# Editing an antibody Fv against a Williamsia DUF3263 protein

The starting design is an antibody Fv modelled against a DUF3263 domain-containing protein from Williamsia, possibly a single domain of it. No experiment stands behind the structures or binding outcomes here; all are predictions.

Target: MATSDTSAPVVSAAAVLAFGRRWSAYGGGPAEDIMVEFGWTSDRFFTELLQLLSTHPPGDLPAPVVASMIEVCRRRIWMGQ

Starting design: VH: QVQLVQSGAEVKKPGSSVKVSCKASGGTYSSYVISWVRQAPGQGLEWMGWINIKKGKKNYAQKFQGRVIITADESSNTAYMELNSLKSEDTAVYYCAKIENLQDPRVRGFYVEVIGIWGQGTMVTVSS VL: DIVLTQTPLSLPVSLGDQASISCRSSQSLSDGNPFNYLHWYLQKPGQSPKLLIYKTSNRFSGVPDRFSGSGSGTDFTLKISRVEAEDLGVYFCSQADSKVRYTFGAGTKLELK

Predicted structure:
């Protein structure tokens, strides 16, 4: 499962955050759209988003919005949807 | 079609434990989130907890924290609910139910998690 | 914990009547929480509960269109436009919070006069 290939497709943190922000009010977004946009499983996407929000939350998001997005990530990871 | 089949009725003495099983089968998905809900005779529904069979993540209702143990066996797609230190007040039908992921028909991609398909129920009677 | 209060607890009807059941939550639902929605179940005598309505107003598969749900905030209503014999039983409202913790109303028994 580990990747060491630096030529692999690059997914920007900004794209991950934008998707998460766009879908947060709707439970985080459909796995189908995540696969189309990122090439990731739902589990991987929400794990990556959770890590970004936990370590480098964007300065333009209010703290309650960040907290809500984190809650969505945790729920999606827990439920496996 | 998803089906949930529970183990048979049990009669227990106060102070003992009971373990009810719930086998999930059918459907097109391999991952199941199973909730446990009980109903005392003539009473309403009480949520006890849930487990994601594949991931093992679980959550308990505060009322049952410390007395209930919910487990799963992924290989058999079976969830278990064990209730310890039984009292007569624990006499109830114990249901398992699958948490469904249902789309809001008005908003593409908006899925709502809700208890959907229920097992047949397992009567647990606690009497001396 | 969010408490759901159903009224009435017993609703005697004649077949063909319109029926209306209320569920009131102790806290506003869906205020900035994308998971905290109100659902309805019917438990017919001797049967397991069955999902009727999810997210306030969406009928589950196979549920007749004589069932409708409405409401927002703390006040929610289930209506049956013309009660049929198969509609008799106990109706429960339910919600799940952001951590997927469920609560149920005490139930409303729909029964013949």

Residues are numbered sequentially along each chain. The Fv sits mainly on the target's helix from E71 to M79 and its loop around Y26. Heavy-chain V33, W50 and I99 gather around target M79, while V107 and F110 rest on target Y26. Heavy-chain K55, R108 and E113 form salt bridges with target D43, D33 and R75, respectively, and the light chain lies along the helix. Each variant is built on the working design, the best so far, and compared with it.

## Light-chain P34→I and S98→R

This variant is predicted to bind more weakly than the working design. In CDR-L1, isoleucine keeps proline's contact with target A25. In CDR-L3, arginine replaces serine's hydrogen bond to target E71 with a salt bridge. These contacts do not explain the decline, though losing proline's rigidity may matter.

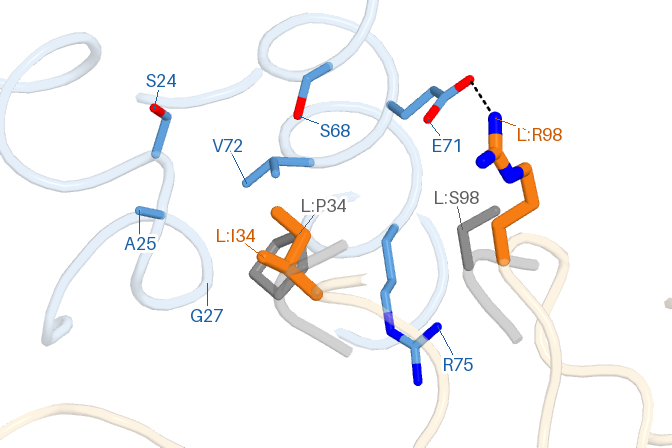
Light-chain P34→I and S98→R near target A25 and E71, with old side chains gray, new ones orange and target residues blue. Throughout, dashed lines are the polar contacts of just the one model drawn; the text goes by what most predictions agree on, which may be fewer bonds.

## Heavy-chain K57→T and I99→D, light-chain P34→G

Given these edits, the binder is expected to bind far worse. The original residues touch target W78, M79 and A25, respectively, but the variant cannot be placed reliably. A charge beside the nonpolar M79 and a more flexible CDR-L1 are both plausible costs.

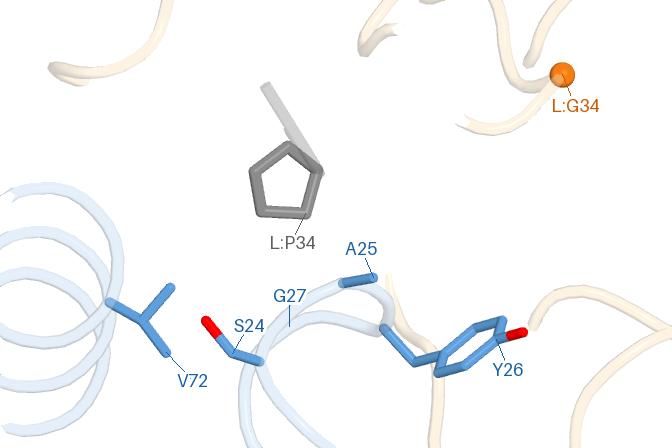
Light-chain P34→G, overlaid on the earlier design's pose, near target A25 and Y26.

## Heavy-chain G109→K, light-chain P34→A

In silico, this pair should sharply lower affinity. No dependable pose emerges. G109 in CDR-H3 only grazes target W23, Y26, G29 and P30, where lysine may lack room; alternatively, alanine may fail to hold proline's loop shape beside A25.

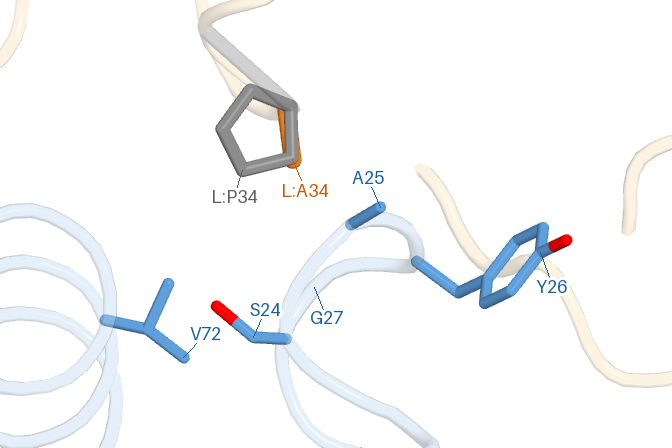
Light-chain P34→A near target A25 and G27.

## Heavy-chain K57→I, light-chain V100→L

The predicted effect on binding is positive. Isoleucine in CDR-H2 meets target W78 as lysine did, offering the ring an uncharged, nonpolar surface. Leucine keeps valine's contacts with target R75 and M79, and heavy-chain W50 switches from M79 to W78. Better hydrophobic fit is a reasonable inference, and both edits enter the working design.

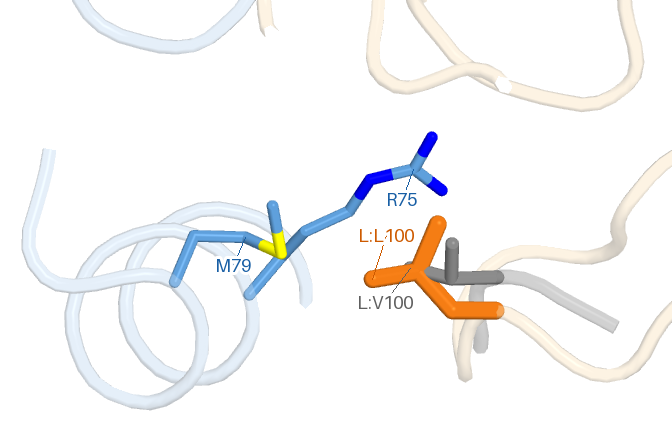
Light-chain V100→L beside target R75 and M79.

## Heavy-chain N52→H, light-chain P34→S

Against the updated working design, this variant is expected to bind much more weakly. Its position on the target is uncertain. N52 hydrogen-bonds to the backbone of target W78, which a bulkier histidine may be unable to do, but the light-chain proline is also missing again.

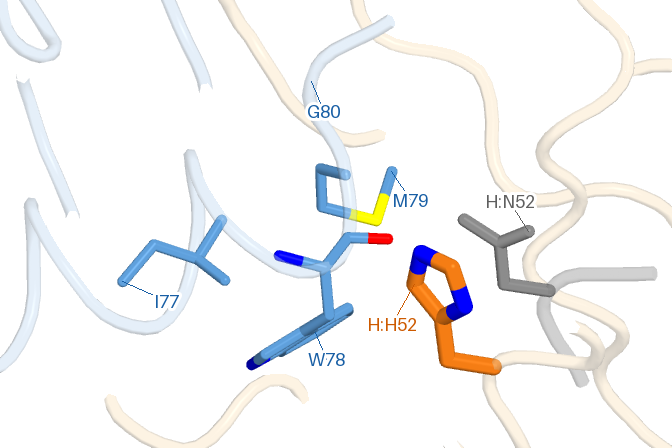
Heavy-chain N52→H near target W78, M79 and G80.

## Heavy-chain W50→L, R108→M and Y111→A

With these edits, modelled binding is far worse. Leucine still touches target W78, though with less surface to offer than tryptophan. Methionine gives up arginine's salt bridge to target D33 and merely brushes W23. Neither residue at 111 makes lasting contact, and light-chain L100 takes over from K99 against W78. The lost bridge and ring are the likeliest costs.

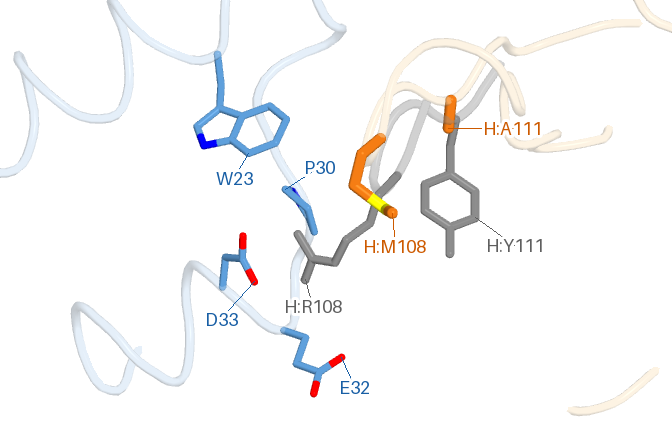
Heavy-chain R108→M and Y111→A near target W23 and D33.

## Heavy-chain S31→P and V33→G, light-chain L100→I

Computed affinity falls steeply with these edits, and no trustworthy pose remains. In CDR-H1, proline removes the serine that hydrogen-bonds to the target's M79 backbone, and glycine removes a side chain touching that methionine. Isoleucine changes the branching beside target R75 and M79. All three could disturb the fit around M79.

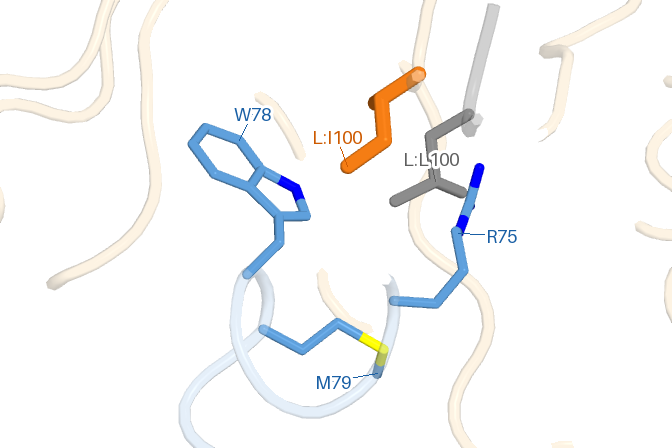
Light-chain L100→I near target R75, W78 and M79.

## Heavy-chain V33→W and I57→F, light-chain K99→V

The expected effect on binding is strongly negative. V33 contacts target M79, while I57 and K99 contact W78. Larger rings may crowd this patch, and valine lacks lysine's reach, but the pose is too uncertain to check either idea.

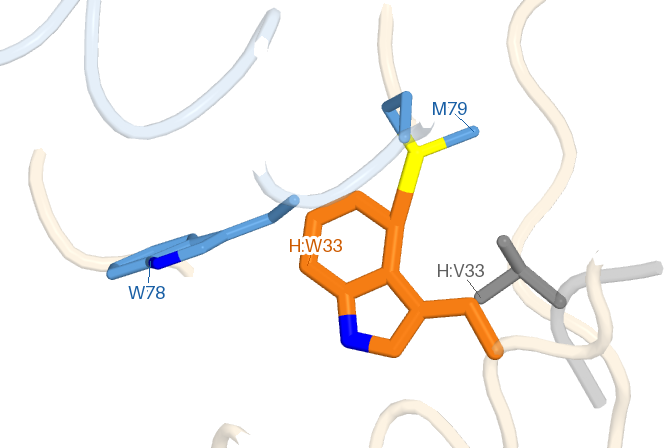
Heavy-chain V33→W beside target W78 and M79.

## Heavy-chain I99→L and Y111→D

Compared with the working design, this variant is predicted to bind less tightly. Leucine preserves the contact with target M79. Aspartate skims target Y26, where tyrosine had no stable contact, and may bring a charge without a partner. The contacts give no clear cause.

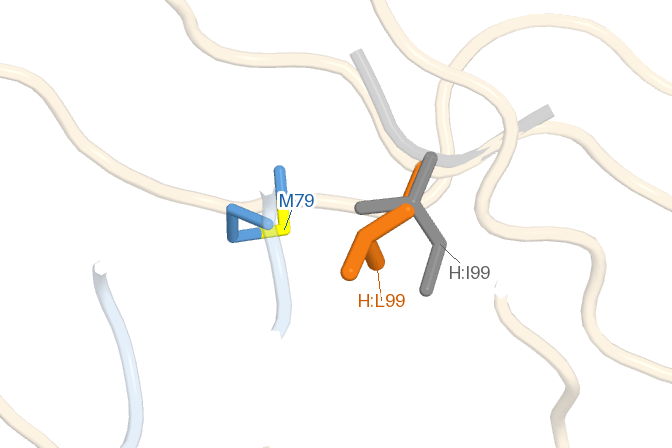
Heavy-chain I99→L beside target M79.

## Heavy-chain I99→M, light-chain S98→G

Given this pair, the binder is expected to bind about as well as before. Methionine maintains nonpolar contact with target M79. Glycine loses serine's hold on target E71 but hydrogen-bonds through its backbone to R75, while light-chain P34 leaves A25. Gains and losses may cancel, and neither edit is kept.

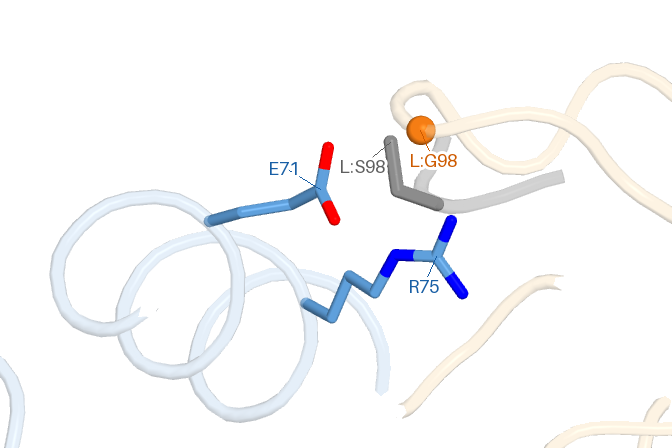
Light-chain S98→G near target E71 and R75.

## Heavy-chain K55→R and I99→H

In silico, these edits should greatly reduce affinity. Arginine retains lysine's salt bridge to target D43 and hydrogen bond to the I77 backbone, and also touches G80. Histidine, however, loses isoleucine's contact with target M79. Heavy-chain W50 shifts from W78 to M79, and target R75 loses its bonds to heavy-chain E113 and light-chain D97. The polar ring at 99 is the likelier cause, though it is not tested alone.

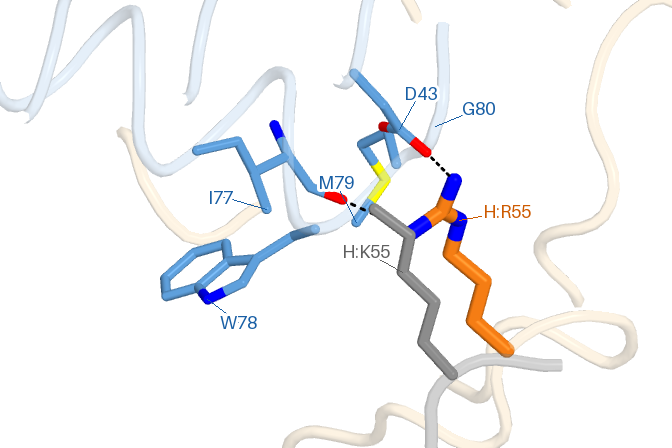
Heavy-chain K55→R near target D43, I77 and G80.

## Heavy-chain F110→M and Y111→E

The computed effect on binding is favorable. Methionine takes phenylalanine's place against target Y26. Unlike tyrosine, glutamate engages the target, forming a backbone-to-backbone hydrogen bond with Y26 and a salt bridge with R76. Light-chain N33 gains a hydrogen bond to target S68, and light-chain K99 a salt bridge to E71. CDR-H3 appears better seated, and both edits are carried forward.

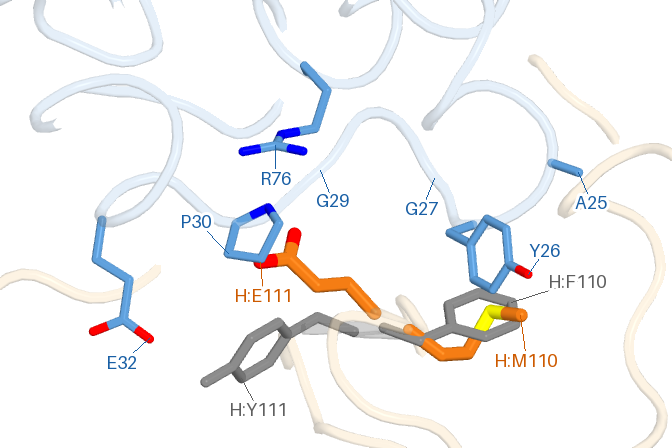
Heavy-chain F110→M and Y111→E near target Y26 and R76.

## Heavy-chain Y29→V, S31→G and R108→F

This variant is expected to bind more weakly than the working design. Valine loses tyrosine's faint contact with target Q81, and glycine, like serine here, is only marginally involved near M79. Phenylalanine grazes target W23 but cannot pair with D33, and the bridge from heavy-chain E111 to target R76 also disappears. Losing arginine's charge again looks costly.

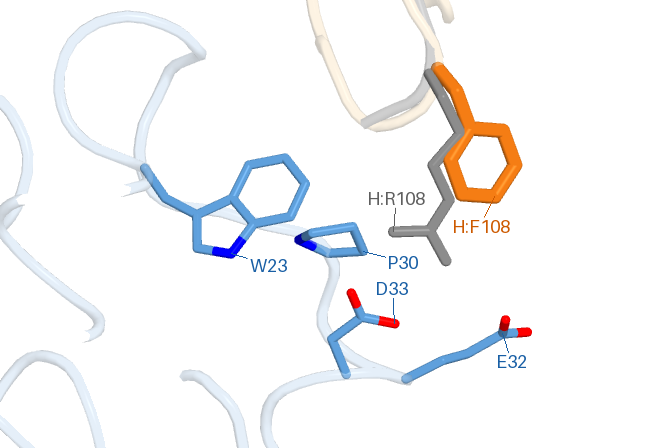
Heavy-chain R108→F near target W23 and D33.

## Heavy-chain Y29→T, N52→S and E111→L

With these edits, the binder is predicted to bind better. Threonine drops the slight contact with target Q81. Serine keeps asparagine's hydrogen bond to the target's W78 backbone but not the one to G80. Leucine keeps the backbone bond to target Y26 while surrendering the R76 salt bridge. Heavy-chain K55 now leans on target I77 instead of hydrogen-bonding to it, light-chain S98 loses its hydrogen bond to E71, and light-chain L100 leaves M79. These mostly lost contacts do not explain the gain, but they suggest the R76 bridge is dispensable. All three edits are adopted.

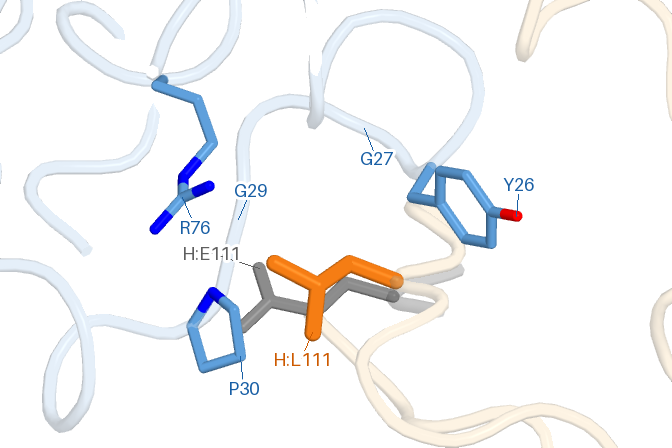
Heavy-chain E111→L near target Y26 and R76.

## Light-chain F35→I and L100→F

Modelling suggests this pair should lower affinity. F35 covers target E71, V72 and R75, whereas isoleucine only just reaches R75. Phenylalanine at 100 keeps R75 and adds W78, and heavy-chain N101 gains a backbone hydrogen bond to Q81. However, heavy-chain I99 leaves target M79, and light-chain N33 and P34 leave S68 and G27, respectively. The new contacts apparently do not make up for poorer coverage of the helix.

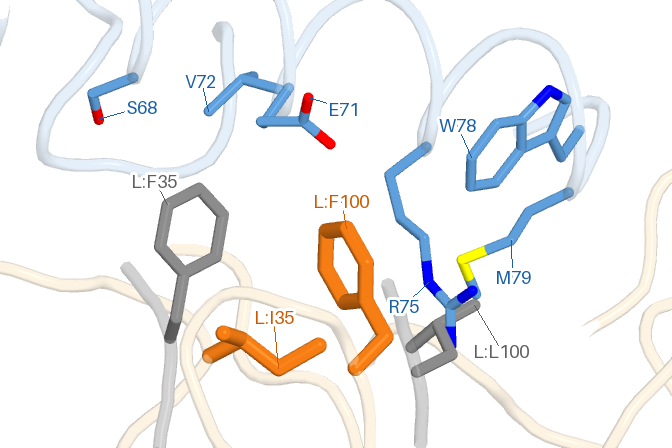
Light-chain F35→I and L100→F near target V72, R75 and W78.

## The final design and what the target favors

The best design carries heavy-chain Y29→T, N52→S, K57→I, F110→M and Y111→L, with light-chain V100→L. It is predicted to bind far better than the start, through a confidently modelled interface.

Final design: VH: QVQLVQSGAEVKKPGSSVKVSCKASGGTTSSYVISWVRQAPGQGLEWMGWISIKKGIKNYAQKFQGRVIITADESSNTAYMELNSLKSEDTAVYYCAKIENLQDPRVRGMLVEVIGIWGQGTMVTVSS VL: DIVLTQTPLSLPVSLGDQASISCRSSQSLSDGNPFNYLHWYLQKPGQSPKLLIYKTSNRFSGVPDRFSGSGSGTDFTLKISRVEAEDLGVYFCSQADSKLRYTFGAGTKLELK

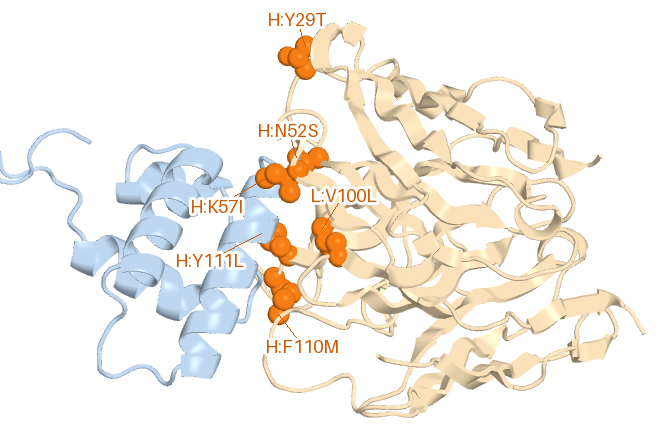
The final complex, with the target pale blue, the binder pale orange and side chains that differ from the start as orange spheres.

Because edits always come in groups, preferences at single positions remain inferences. The predictions favor a nonpolar surround for target W78 and M79: tryptophan at heavy-chain 50, compact aliphatic residues at 33 and 57, and isoleucine or perhaps methionine at 99. A small hydrogen-bond donor at heavy-chain 52 suits the W78 backbone. Target Y26 favors nonpolar side chains at heavy-chain 107 and 110 and a backbone hydrogen bond from 111, which need not be charged.

Around this core, the favored designs retain heavy-chain K55, R108 and E113 opposite target D43, D33 and R75. Light-chain P34, F35 and L100 cover the helix, with K99 pairing with target E71. The predictions argue against replacing light-chain P34, shrinking light-chain F35, removing the charge at heavy-chain 108, placing a polar residue at heavy-chain 99, or making heavy-chain 33 much larger or smaller.